# Mutating a helical minibinder against a PAS domain

The starting design was a 71-residue, three-helix minibinder that laid its third helix across a PAS domain-containing protein from Alphaproteobacteria.

Target sequence: MAQEAASIVDGGTAAWLVDGALPANVHSRLHWAYNYWRGKCGARAWPLREAIDPLDFPRDALPATFILERLEAEDDYQVRLAGELYSQLYGREVTGLRATDLIPRDGEGGAVYQDFADSLAHGRPVLRTGWMNWRPEGVRIPYQRILLPVGLGCERADILIGIGVVFGLDGRLRY

Starting binder: MDPQDAVVAGNYTPEQKLTILVAVLKEDMAQAKEDYYELGLITEEEFEEIISFAKASIKMLKKILIDWHLN

Predicted starting complex, target first:
Amino acid sequence: MAQEAASIVDGGTAAWLVDGALPANVHSRLHWAYNYWRGKCGARAWPLREAIDPLDFPRDALPATFILERLEAEDDYQVRLAGELYSQLYGREVTGLRATDLIPRDGEGGAVYQDFADSLAHGRPVLRTGWMNWRPEGVRIPYQRILLPVGLGCERADILIGIGVVFGLDGRLRY
Amino acid sequence: MDPQDAVVAGNYTPEQKLTILVAVLKEDMAQAKEDYYELGLITEEEFEEIISFAKASIKMLKKILIDWHLN
């Protein structure tokens, strides 16, 4: 599909592998993140960890950033870093936890794990837009999130950098 | 020049980047305090959002140094 904007605007939840330009209507933070990631790829399909420095990320993106490391033997992910958005979402500090401590594999959580797996397996970003349950207030709010695959070495992508954009019901940026 | 652009363009160590970025965020908080208490240019809600955002960003920068660069 040349553009996924209609599915995003219609309020449905959608996810897809990014294989070119992002839709024009996603937040500029995600455009920045995608362009940063592409610039660090060089001739590779995905960047190496050593090419990435989260200290270079825009200040407005940092609280909405998380980083996961794949734990292949456990079929799980370790949260290496997570900004304040995720602490508030889950009501606790989440850095150091496993994804399965936070996200059930069944139901709606299954889609989240599929996004992680798709991004790493293909070595390509995954963009998700839609509505999420904002647990602290028990309401559904709009959000966008990109996953950016990164590799410790040359053989596989095994790190995910996630950057989110979360809106209040009034349409103003919350994170 | 935007401080984030200067950090990216420079050959700073991660510790130097942290020092620069934290200083910028502290200045942002100082400006917000002036805008709210002295000048009345922003609402209490806007003020609290700016402070909360800056504090969260500082916390995340410190995490990055420890867990990405030093771990």

Along that helix, binder Met60, Leu61, Ile64 and Trp68 covered a largely hydrophobic target surface that included Pro54, Leu55, Leu62 and Leu81. The first two helices met the target's neighbouring charges, with binder Lys17 pairing with target Asp53 and Asp56, and binder Asp28 with target Arg59.

Every structure and binding effect here was computed, not measured. Each mutant was built on and compared with the baseline, meaning the best design up to that point.

## p.Lys17Arg, p.Ala56Arg, p.Lys59His and p.Leu61Pro

Together, these mutations sent computed binding far down. The mutant could not be placed reliably on the target, so its contacts were unknown. In the baseline, binder Lys17 and Lys59 had formed salt bridges, while Leu61 had rested on target Leu55 and Leu62. Proline probably disrupted the third helix, although its effect was not isolated.

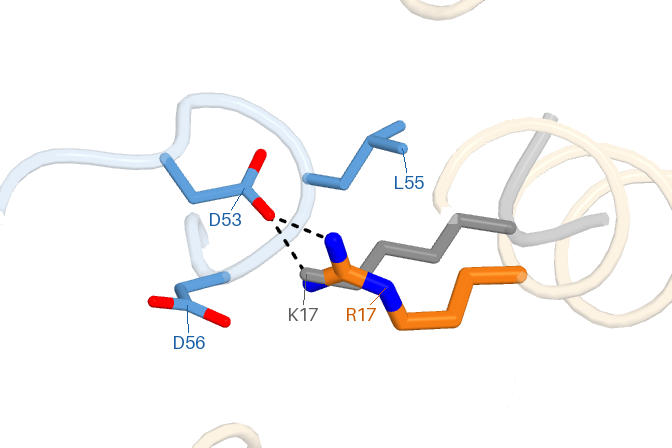
The p.Lys17Arg site, with the old side chain in gray, the new one in orange, and target Asp53, Leu55 and Asp56 in blue. Only one of the repeated predictions is pictured each time, with dashes for its possible hydrogen bonds; the text counts only contacts that most of the models share.

## p.Lys17Glu, p.Val24Tyr, p.Trp68Tyr and p.His69Ala

Computed binding fell steeply with this set too, and no dependable complex emerged. Binder Glu17 would have faced like charges on the target's aspartates. Tyrosine also offered less surface than binder Trp68, and alanine could not reproduce the hydrogen bond from binder His69 to target Asp53. Any of these might have contributed.

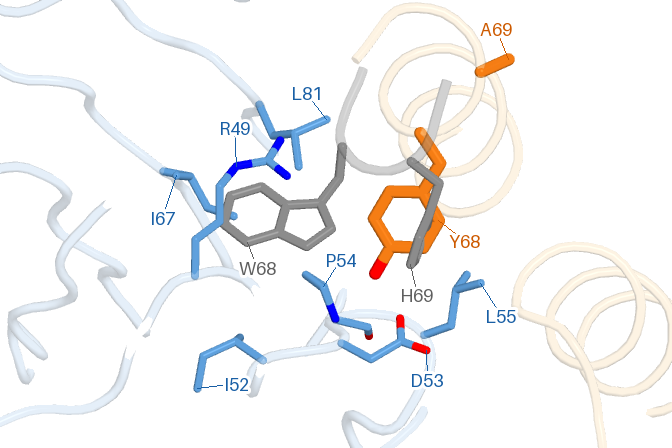
Mutations p.Trp68Tyr and p.His69Ala, laid onto the earlier pose, with target Arg49, Ile52, Asp53, Pro54, Leu55, Ile67 and Leu81.

## p.Lys17Tyr

On its own, p.Lys17Tyr drove computed binding sharply down. The tyrosine still lay against target Leu55, but the salt bridges to target Asp53 and Asp56 were gone, and binder Val8, Leu61 and His69 lost nearby packing. Hydrophobic contact apparently could not substitute for a positive charge here.

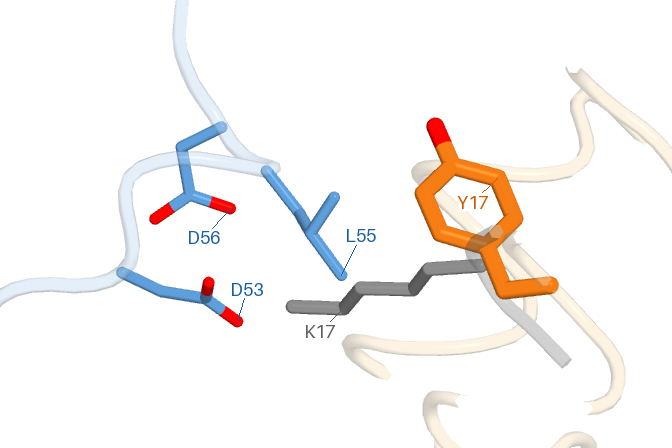
Mutation p.Lys17Tyr beside target Asp53, Leu55 and Asp56.

## p.Lys17Phe, p.Ala56Gly, p.Ser57Asn and p.Met60Phe

This mutant showed a large drop in computed binding and had no trustworthy pose. Losing the charge of binder Lys17 may have been enough, and glycine could also have loosened the third helix.

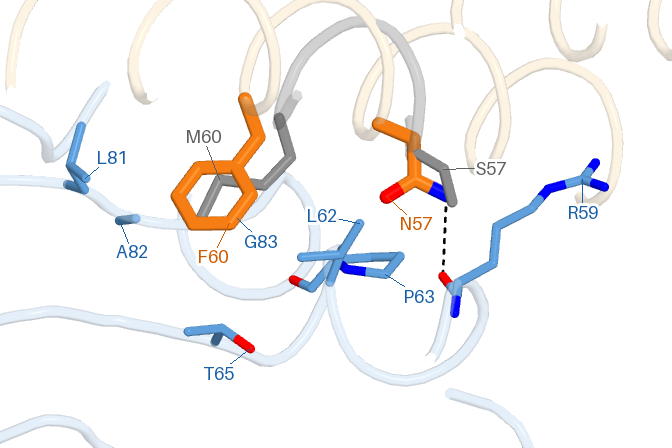
Mutations p.Met60Phe and p.Ser57Asn with target Arg59, Leu62, Pro63, Thr65, Leu81, Ala82 and Gly83.

## p.Met60Phe

Taken alone, p.Met60Phe left computed binding essentially unchanged. The ring kept methionine's contacts with target Leu62, Ala82 and Gly83 and exchanged target Thr65 for Leu81, while binder Lys59 lost its salt bridges to target Glu84 and Glu93. The patch thus seemed to tolerate an aromatic, but the baseline kept methionine.

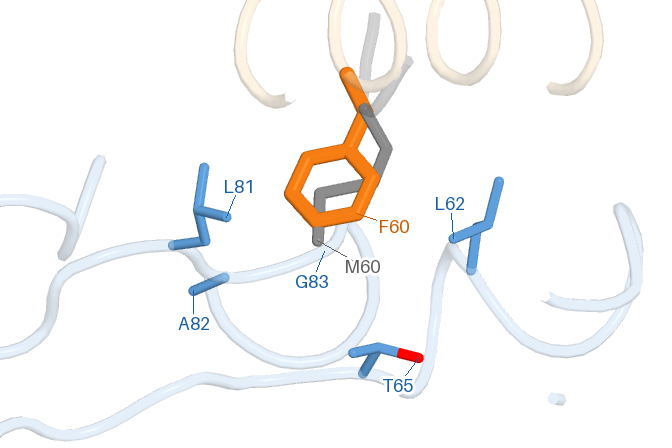
Mutation p.Met60Phe among target Leu62, Thr65, Leu81, Ala82 and Gly83.

## p.Leu21Phe

Computed binding held level with p.Leu21Phe. Leucine had only grazed target Leu55, whereas phenylalanine settled against it. Meanwhile, binder Gln4 gained contact with target Arg59 but lost its hydrogen bond to the backbone of target Asp56. The extra packing brought no evident benefit, and the mutation was dropped.

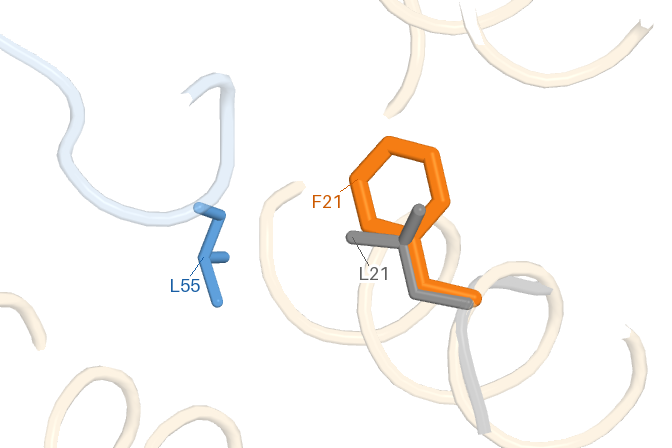
Mutation p.Leu21Phe next to target Leu55.

## p.Gln4Thr, p.Val8Tyr, p.Met60Leu and p.Leu61Gln

These mutations made little difference to computed binding and were not kept. Binder Thr4 let go of the target, and Tyr8 leaned on target Asp56 as valine had. Binder Leu60 retained only target Leu62, and binder Gln61 only target Leu55. The contacts did not explain why this thinner interface fared as well.

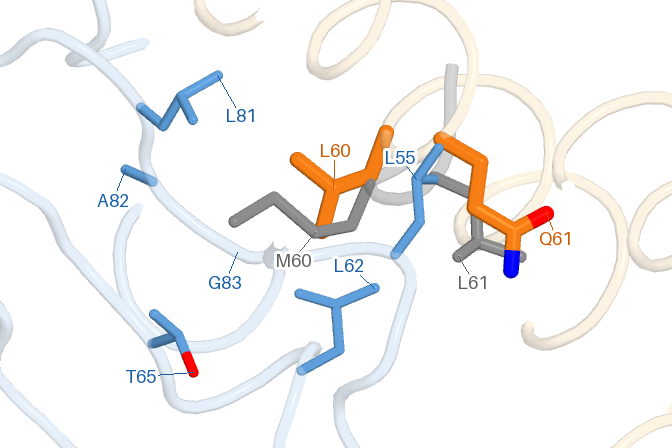
Mutations p.Met60Leu and p.Leu61Gln with target Leu55, Leu62, Thr65, Leu81, Ala82 and Gly83.

## p.Gln4Phe and p.Leu21Lys

With this pair, computed binding went up, and the mutant became the baseline. Binder Phe4 gave up glutamine's hydrogen bond but spread across target Pro58, Arg59 and Leu62. Binder Lys21 donated hydrogen bonds to the backbone of target Leu55 and Phe57, which neither a leucine nor a phenylalanine side chain could do. Binder Asp2 also gained a salt bridge to target Arg59. Either the ring's broader packing or the amine's fit to backbone carbonyls could have accounted for the gain.

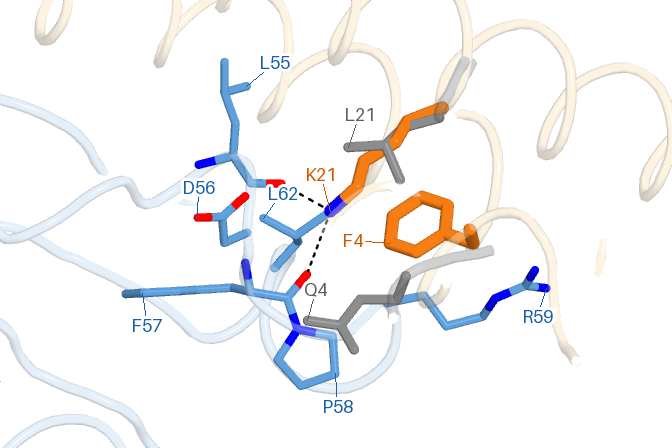
Mutations p.Gln4Phe and p.Leu21Lys with target Leu55, Asp56, Phe57, Pro58, Arg59 and Leu62.

## p.Glu49Asp and p.Ser52Asn

No real change in computed binding followed these mutations, and the baseline stood. The shorter binder Asp49 lost glutamate's salt bridge to target Arg172, while binder Asn52 merely brushed target Tyr175, as serine had. That bridge appeared to contribute little.

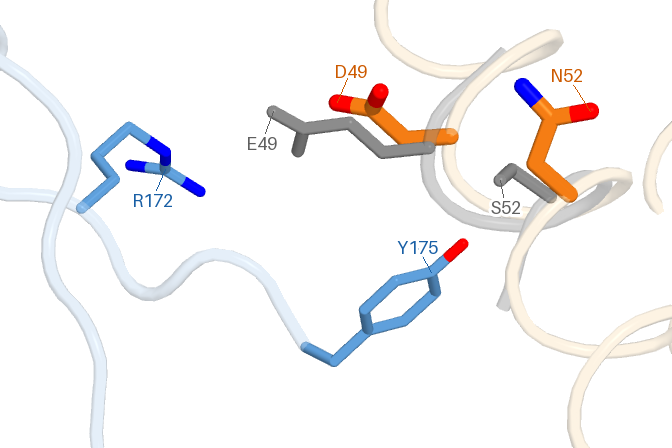
Mutations p.Glu49Asp and p.Ser52Asn near target Arg172 and Tyr175.

## p.Asp5Glu and p.Glu49Asp

Exchanging these acids left computed binding about where it was, so neither was retained. Binder Glu5 lost aspartate's faint contact with target Pro58 and Arg59. This time binder Asp49 did reach target Arg172, and the similar outcome with or without that bridge again suggested a minor role.

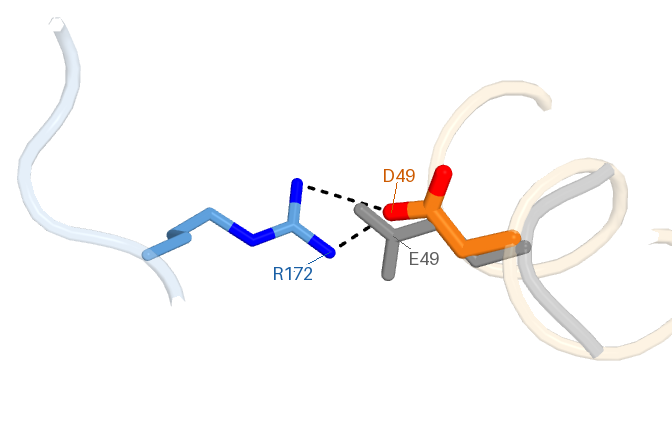
Mutation p.Glu49Asp with target Arg172.

## p.Val8Ala

Trimming the side chain with p.Val8Ala raised computed binding, and the mutation joined the baseline. Alanine still touched target Asp56, while binder Asp5 now rested on target Pro58 and hydrogen-bonded to the backbone of target Arg59. The smaller residue may have let the first helix seat better, although tyrosine had been tolerated here alongside other mutations.

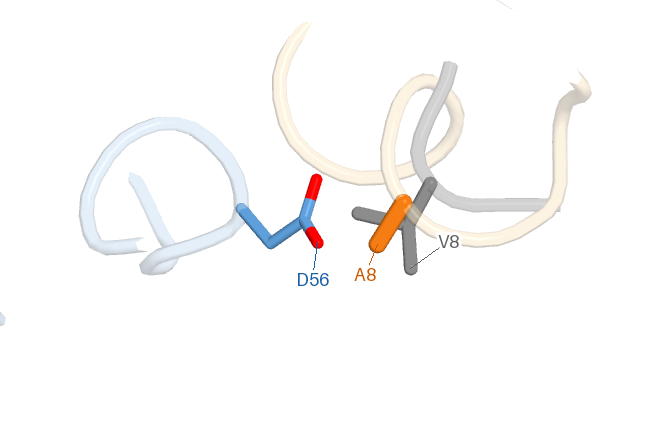
Mutation p.Val8Ala against target Asp56.

## p.Phe4His and p.Asp5Tyr

Computed binding went down when these neighbours changed together. Neither new residue held a lasting contact, whereas the old pair had engaged target Pro58 and Arg59. Binder Asp2 lost its salt bridge as well, and binder Ala8 left target Asp56. The first helix seemed to have disengaged, and contacts gained on the other helices did not compensate.

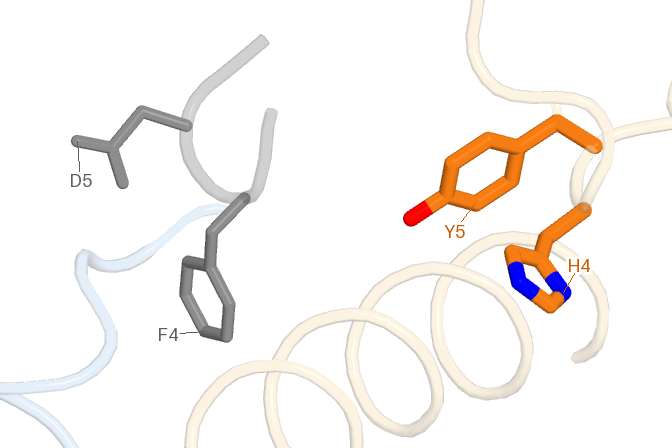
Mutations p.Phe4His and p.Asp5Tyr, with the old binder laid onto the new pose and no target residue near enough to draw.

## p.Tyr37Phe

Removing a hydroxyl with p.Tyr37Phe had no appreciable effect on computed binding. Neither ring made sustained contact with the target from this second-helix position, and the baseline kept tyrosine.

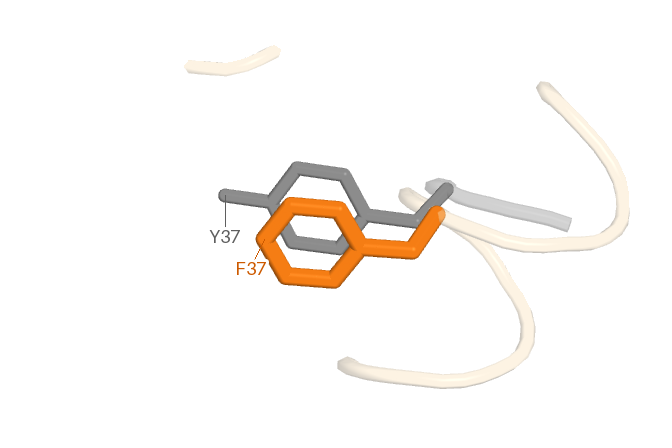
Mutation p.Tyr37Phe, with no target residue close enough to show.

## p.Ser57Glu, p.Met60Phe, p.Leu65Tyr and p.Asp67Glu

This combination moved computed binding up, and all four mutations were carried forward. Binder Glu67 kept aspartate's contact with target Leu81 and added a salt bridge to target Arg80, plausibly through its longer reach, while its backbone hydrogen bond shifted from target Arg80 to Arg49. Binder Glu57 lay against target Pro63, binder Phe60 again reached target Leu81, and binder Tyr65 skimmed target Leu55. Since p.Met60Phe alone had been neutral earlier, the new salt bridge was an attractive explanation, but no mutant isolated it.

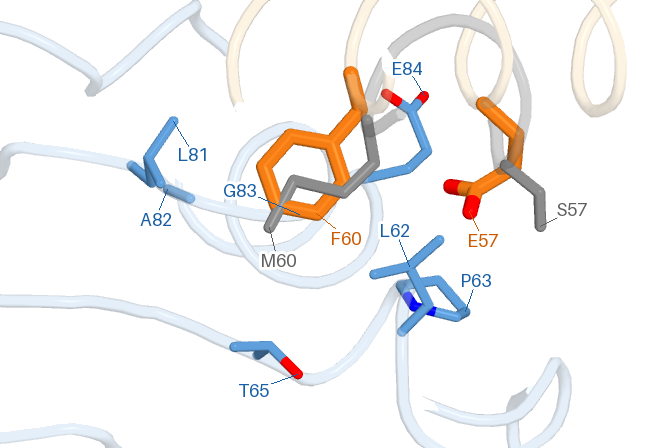
Mutations p.Met60Phe and p.Ser57Glu with target Leu62, Pro63, Thr65, Leu81, Ala82, Gly83 and Glu84.

## p.Lys17Ala and p.Leu61Tyr

Computed binding plunged with this pair. Binder Tyr61 touched target Leu62 just as leucine had, but binder Ala17 no longer reached target Asp53, Leu55 or Asp56. Binder Asp2 and Phe4 also lost contacts. Given the result of p.Lys17Tyr, the missing charge was the likelier cause.

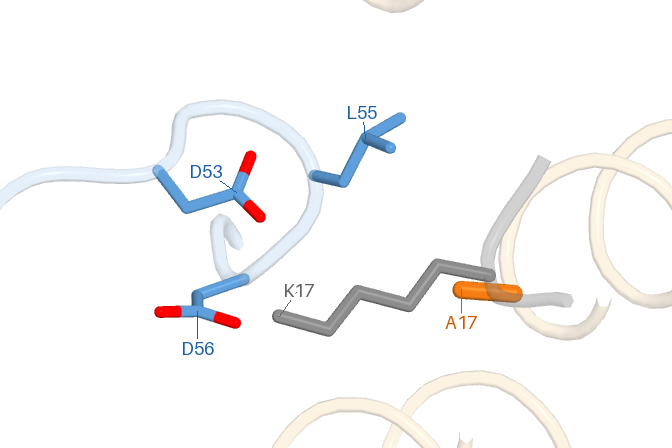
Mutation p.Lys17Ala with target Asp53, Leu55 and Asp56.

## p.Phe4Gln and p.Glu67Tyr

These mutations lowered computed binding and were discarded. Binder Gln4 touched only target Arg59, giving up the ring's coverage of target Pro58 and Leu62. Binder Tyr67 stayed against target Arg80 and Leu81 but could not form the salt bridge. Either loss could have mattered.

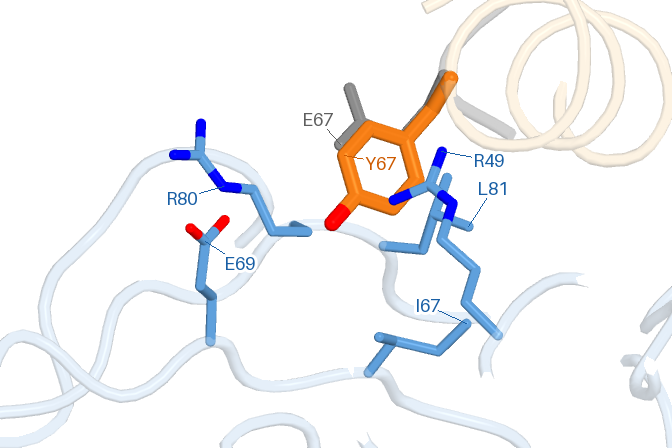
Mutation p.Glu67Tyr with target Arg49, Ile67, Glu69, Arg80 and Leu81.

## The resulting design and what the target favored

The best design carried p.Gln4Phe, p.Val8Ala, p.Leu21Lys, p.Ser57Glu, p.Met60Phe, p.Leu65Tyr and p.Asp67Glu. Its computed binding was far above that of the start, and its interface was predicted with confidence.

Final binder: MDPFDAVAAGNYTPEQKLTIKVAVLKEDMAQAKEDYYELGLITEEEFEEIISFAKAEIKFLKKIYIEWHLN

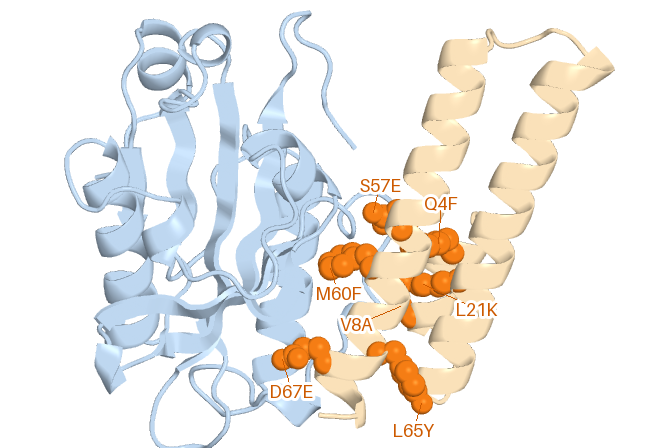
The whole final complex, with the target in pale blue, the binder in pale orange, and side chains that differ from the start as orange spheres.

Above all, the predictions favored keeping binder Lys17 against target Asp53 and Asp56. Every mutant that replaced it fell far in computed binding, although only tyrosine was tested alone. On the third helix, binder Phe60, Leu61, Ile64 and Trp68 covered the target's hydrophobic surface, with position 60 also accepting methionine or leucine. The favored design added an acid at binder position 67 long enough to pair with target Arg80.

Along the target stretch from Leu55 to Leu62, the predictions preferred phenylalanine at binder position 4 together with a hydrogen-bonding lysine at 21, and a small residue at 8, with binder Asp5 reaching the target backbone. Conservative changes at binder positions 37, 49 and 52 offered nothing. The predictions argued against removing the charge at binder position 17 or stripping the first helix of its contacts and, less certainly, against putting proline or glycine in the third helix.